Engineer: What surface does this antibody Fv cover on its target, an HTH gntR-type domain-containing protein from Bacillota?

Target: MIISINEMSEIPIYQQIRNQIVQGISDGRLSPGEQLPTVRGLAEEIGINSMTVNKAYSLLKQEGYIFADRRSGARVRKEFAVTKGLSEKSKELLQQIISEAKVSGMTKEEFFEICGKLYE

Starting design: VH: QVQLQESGPGLVKPSETLSLTCTVSGGFTSKGRYSWVRQPPGKGLEWIGYIFARGNTSYNPSLKSRLTISVDMSKSQFSLTLSSATAADTAVYYCARFLYGGRDIESNYWGQGTLVTVSS VL: DIVMTQSPLSLPVTPGEPASISCRSSQSLEDIDGDYVLAWYLQKPGQSPQLLIYLADKRASGVPDRFSGSGSGTDFTLKISRVEAEDVGVYYCMQDFQDPHTFGQGTRLEIK

Analyst: It covers a helical face and adjoining loops, including charged R40 and E44, the G47–I48 turn, the stretch from M51 to S58, and R70. Binder residues carry VH or VL, unlabelled residues are the target's, and numbering is sequential along each chain. All structures and outcomes here come from computation rather than experiment.

Engineer: What do VH R54->K in CDR-H2 and VL D96->P in CDR-L3 do?

Analyst: Predicted binding stays about level with the parent, meaning the best design so far, so neither mutation is kept. The arginine forms a salt bridge with E7 and hydrogen-bonds to the G47 backbone, whereas lysine only grazes I46. Proline loses a faint contact with R40. VL D35 gains a salt bridge to R40, which may offset these losses.

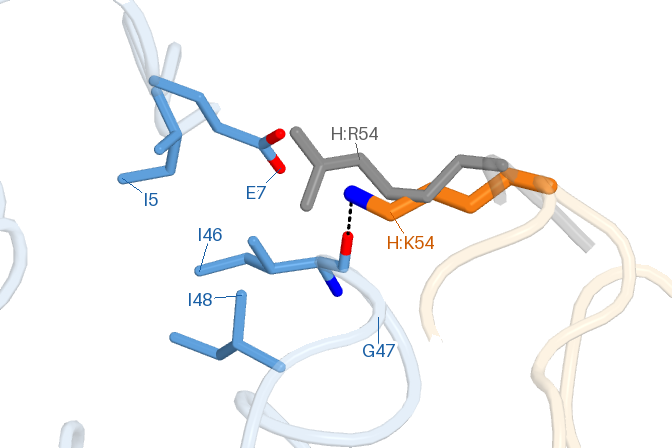
VH R54->K, with the old side chain gray, the new one orange, and target residues including E7, I46 and G47 blue. Here and below, any dashes link polar atoms that lie close in one sampled model; the description keeps to bonds found in a majority of the models.

Engineer: And VH F52->R in CDR-H2 with VH Y100->R in CDR-H3?

Analyst: This design is a poorer predicted binder. VH F52 rests against G47 and I48, and its replacement finds a salt bridge to E44 and a hydrogen bond to the I48 backbone. However, replacing VH Y100 loses packing and a backbone hydrogen bond with E44, and puts positive charge beside R40. VH N56 also loses its bond to E7. Repulsion and lost contacts plausibly outweigh the gains.

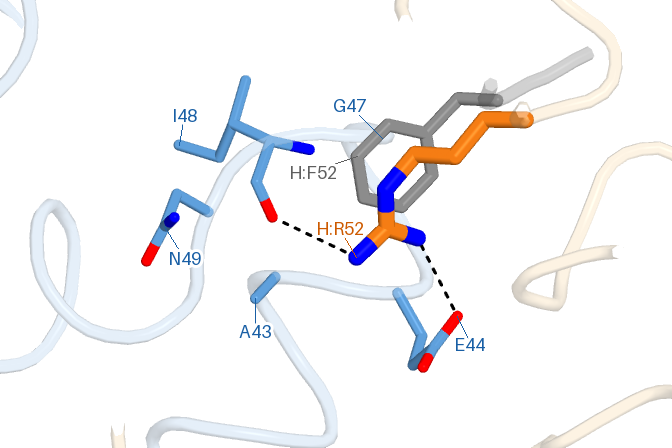
VH F52->R beside target E44, G47 and I48.

Engineer: What about VH F52->M and VH Y100->L?

Analyst: That gives a far poorer predicted binder, with no reliable placement on the target. The parent's rings lie against G47 and I48, and against R40 and E44. Hydrophobicity alone may not replace their flat surfaces, though the two effects cannot be separated.

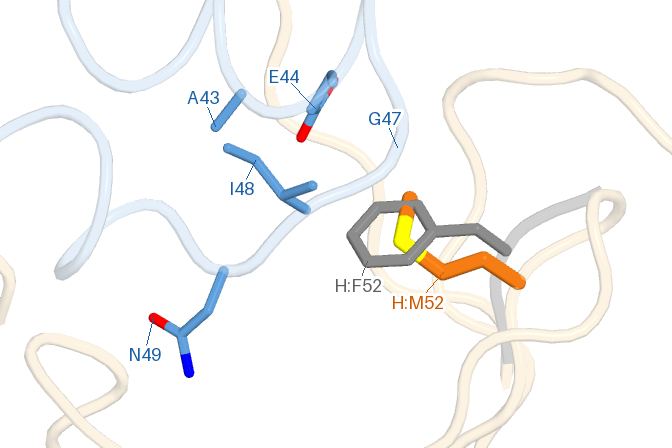
VH F52->M near target G47 and I48.

Engineer: How do VH R103->S in CDR-H3 and VL G34->E in CDR-L1 fare?

Analyst: They make a poorer predicted binder. Serine, presumably too short, loses the arginine's hydrogen bond to the R70 backbone. Glutamate bonds to R70, as the glycine does, and adds packing against D69 and R70, but VL Y36 loses its own contact with R70. The exchange appears unfavorable overall.

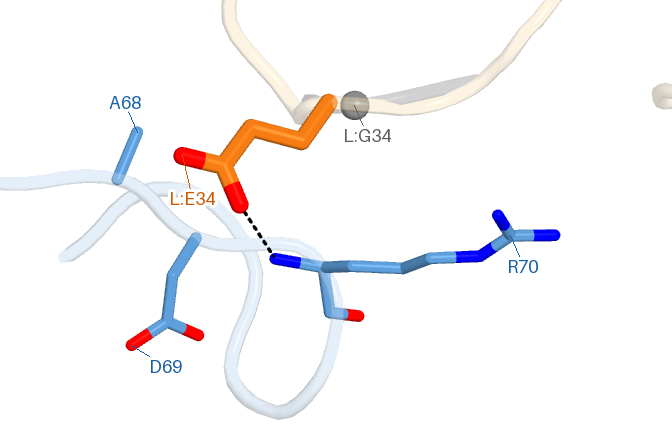
VL G34->E with target A68, D69 and R70.

Engineer: Take VH F52->N with VL V37->I in CDR-L1.

Analyst: The result is a poorer predicted binder whose position is uncertain. In the parent, these residues cover the G47–I48 turn and R40, respectively. Small, polar asparagine may cover the turn badly, or isoleucine may crowd R40.

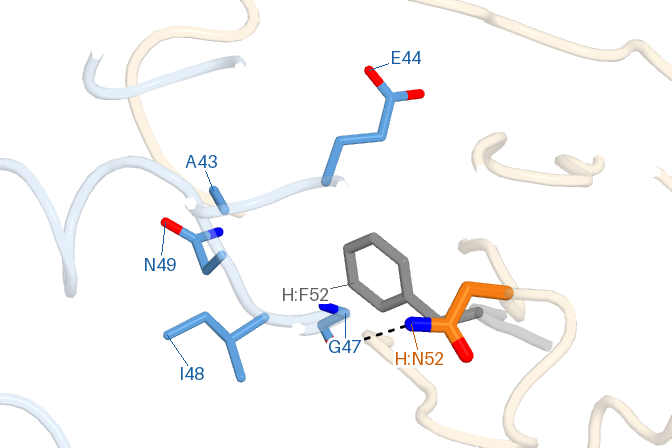
VH F52->N alongside target G47, I48 and N49.

Engineer: What happens with VH R33->N in CDR-H1 and VL E30->D in CDR-L1?

Analyst: The design is a far poorer predicted binder and cannot be placed with confidence. In the parent, VH R33 only brushes E44 and VL E30 has no consistent partner, so direct contacts do not explain the drop.

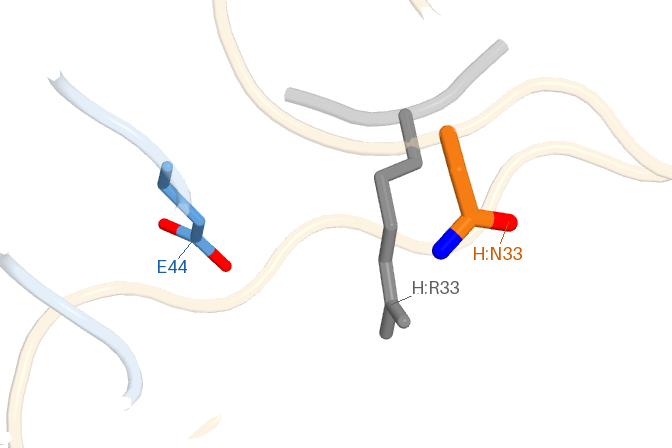
VH R33->N near target E44.

Engineer: And VH R33->Y with VH G101->P in CDR-H3?

Analyst: This too is a far poorer predicted binder, without a dependable bound structure. The original residues only skim E44 and T38, respectively. Proline might distort the backbone next to VH Y100, or VH R33 might support the loops, since both designs replacing it suffer badly.

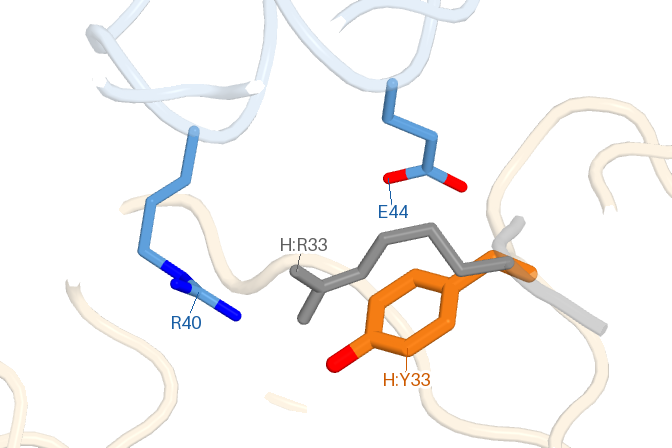
VH R33->Y with target R40 and E44.

Engineer: What about VL V37->G with VL L55->F in CDR-L2?

Analyst: It is a comparable predicted binder, and the parent stays. Both original side chains lean on R40. Glycine nearly gives up that contact, while phenylalanine maintains its own, so the larger ring may compensate for the missing valine.

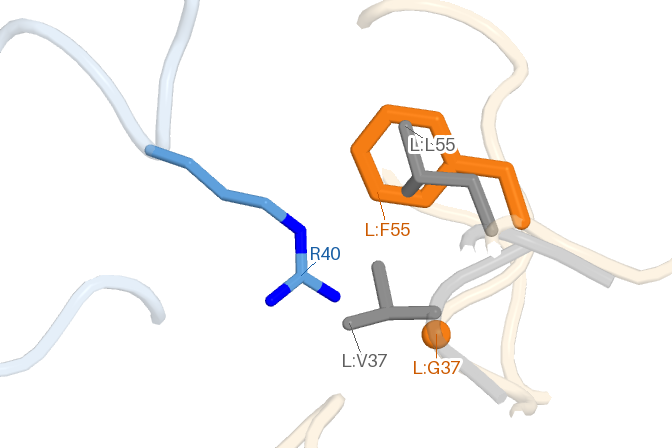
VL L55->F and VL V37->G around target R40.

Engineer: How about VH N56->H in CDR-H2 with VH R103->W?

Analyst: The pair yields a far poorer predicted binder, with no trustworthy placement. In the parent, VH N56 hydrogen-bonds to E7 and the G47 backbone, and VH R103 to the R70 backbone. Rigid rings may be unable to reproduce that geometry.

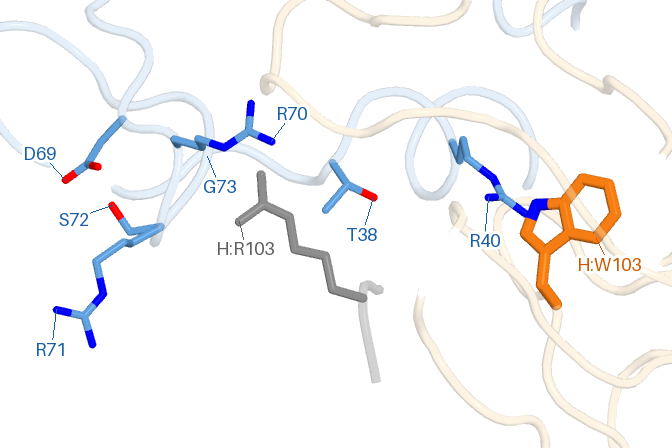
VH R103->W laid onto the parent's pose, near target T38, R70 and G73.

Engineer: Suppose VH Y100->R is paired with VL E30->D.

Analyst: That is a poorer predicted binder. Neither VL residue makes a lasting contact. The arginine keeps the backbone hydrogen bond to E44 and still lies against R40, but loses tyrosine's packing on E44 and brings like charges together. Repulsion is a plausible cost in both designs carrying it.

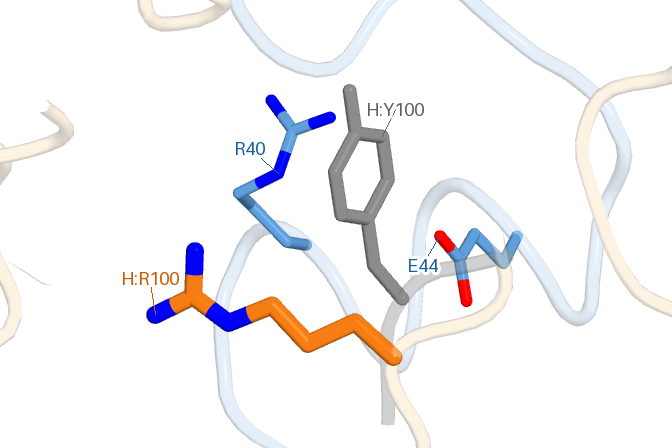
VH Y100->R beside target R40 and E44.

Engineer: What do VH L99->V in CDR-H3 and VL I32->S in CDR-L1 do?

Analyst: They produce a better predicted binder, which becomes the parent. Valine, like leucine, only grazes E44. Serine retains isoleucine's packing against N54, Y57 and S58 and its backbone bond to N54, while adding hydrogen bonds with N54, S58 and K61. Elsewhere, VH R103 gains contact with G73, while the bonds from VH N56 to E7 and VL G34 to R70 disappear. A small hydroxyl side chain seems to suit this polar helix, although its effect is not isolated.

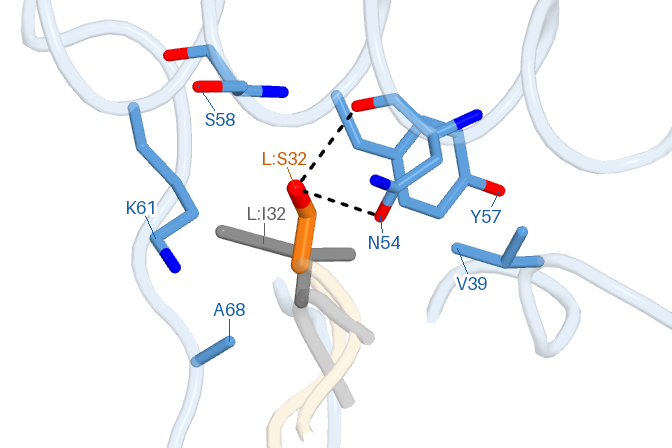
VL I32->S with target N54, Y57, S58 and K61.

Engineer: And VH V99->S with VL D33->A in CDR-L1?

Analyst: This is a better predicted binder, and both mutations carry forward. VH S99 still only brushes E44. Alanine trades aspartate's contacts with T38 and V39, including a hydrogen bond, for packing against Y57. VH K31 now meets E44 and the VL F97 backbone bonds to S50, though VL S32 loses its bond to S58. Burying a methyl group may cost less than stripping water from a carboxylate.

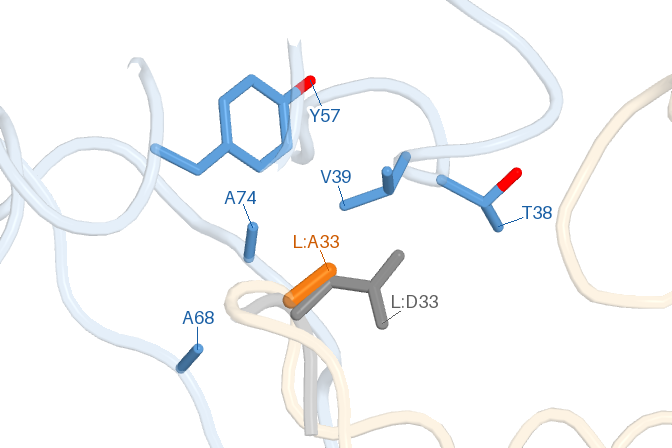
VL D33->A among target T38, V39 and Y57.

Engineer: What about VH S99->V with VL Y36->N in CDR-L1?

Analyst: Predicted binding is essentially unchanged, so the parent stands. Valine grazes E44 as serine does, VH K31 loses its E44 contact, and asparagine retains little of tyrosine's packing against R70. Those contacts seem dispensable, which hints that VL D33->A matters more than VH V99->S in the preceding design.

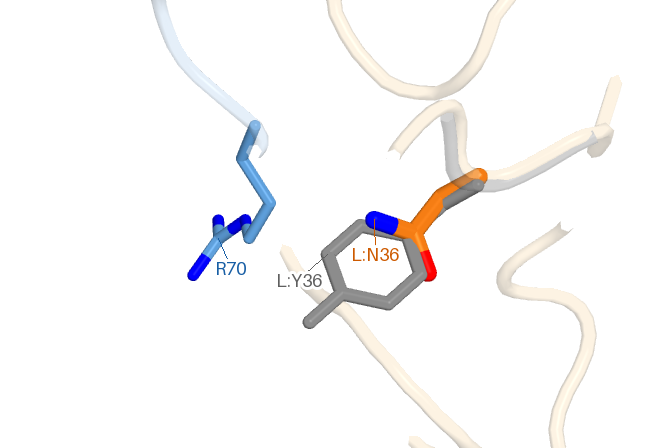
VL Y36->N next to target R70.

Engineer: How does VH F52->W fare with VL D31->F in CDR-L1?

Analyst: It is a far poorer predicted binder with no reliable bound arrangement. The parent's residues sit against the G47–I48 turn and V39, respectively. Both replacements are bulkier, so crowding at either site is possible.

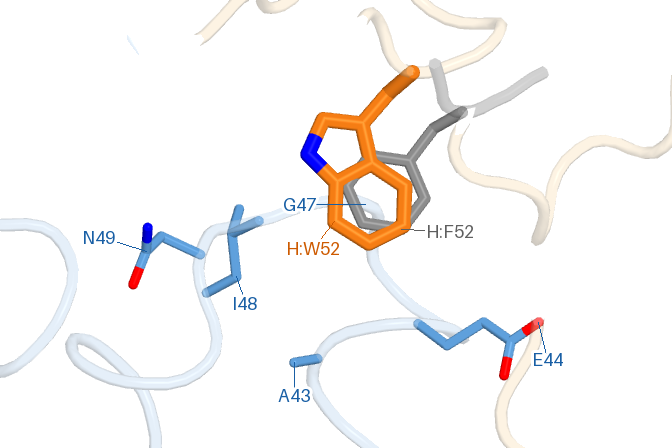
VH F52->W near target E44, G47 and I48.

Engineer: And VH F52->P with VL D35->H in CDR-L1?

Analyst: The outcome is a far poorer predicted binder, too uncertain in position to assign contacts. Proline removes the aromatic surface covering G47 and I48 and constrains the backbone, either of which could hurt. VL D35 scarcely reaches T38, but losing its charge might also contribute.

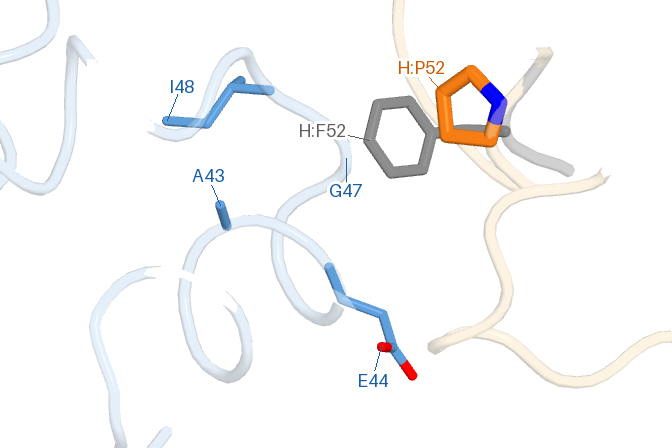
VH F52->P laid onto the parent's pose, beside target G47 and I48.

Engineer: Which design is best overall?

Analyst: The one differing from the start by VH L99->S, VL I32->S and VL D33->A. It is a far better predicted binder than the starting design, with moderate confidence in its modelled interface.

Final design: VH: QVQLQESGPGLVKPSETLSLTCTVSGGFTSKGRYSWVRQPPGKGLEWIGYIFARGNTSYNPSLKSRLTISVDMSKSQFSLTLSSATAADTAVYYCARFSYGGRDIESNYWGQGTLVTVSS VL: DIVMTQSPLSLPVTPGEPASISCRSSQSLEDSAGDYVLAWYLQKPGQSPQLLIYLADKRASGVPDRFSGSGSGTDFTLKISRVEAEDVGVYYCMQDFQDPHTFGQGTRLEIK

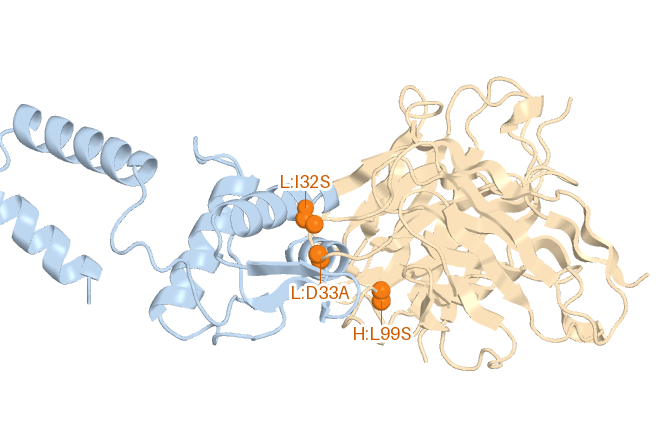
The whole final complex, target pale blue and binder pale orange, with side chains that differ from the start as orange spheres.

Engineer: So what does this target want from a binder?

Analyst: The predictions favor small CDR-L1 residues against the helix bearing N54 and Y57: hydrogen-bonding serine at VL 32 and alanine at VL 33. They favor keeping aromatic VH F52 over G47 and I48, and VH Y100 against R40, where acidic VH E106 and VL D96 supply salt bridges. Polar VH N56 and VH R103 bond to exposed target backbone, while VL F97 and VL Q98 cover M51.

Some variation appears tolerated at VH 54 and 99 and at VL 36, 37, 55 and 96. The predictions argue against placing positive charge beside R40 at VH 100, replacing VH F52 or VH R103, and assuming that a residue with little contact, such as VH R33, is free to change. Because the mutations come in pairs, each preference for a single position remains an inference.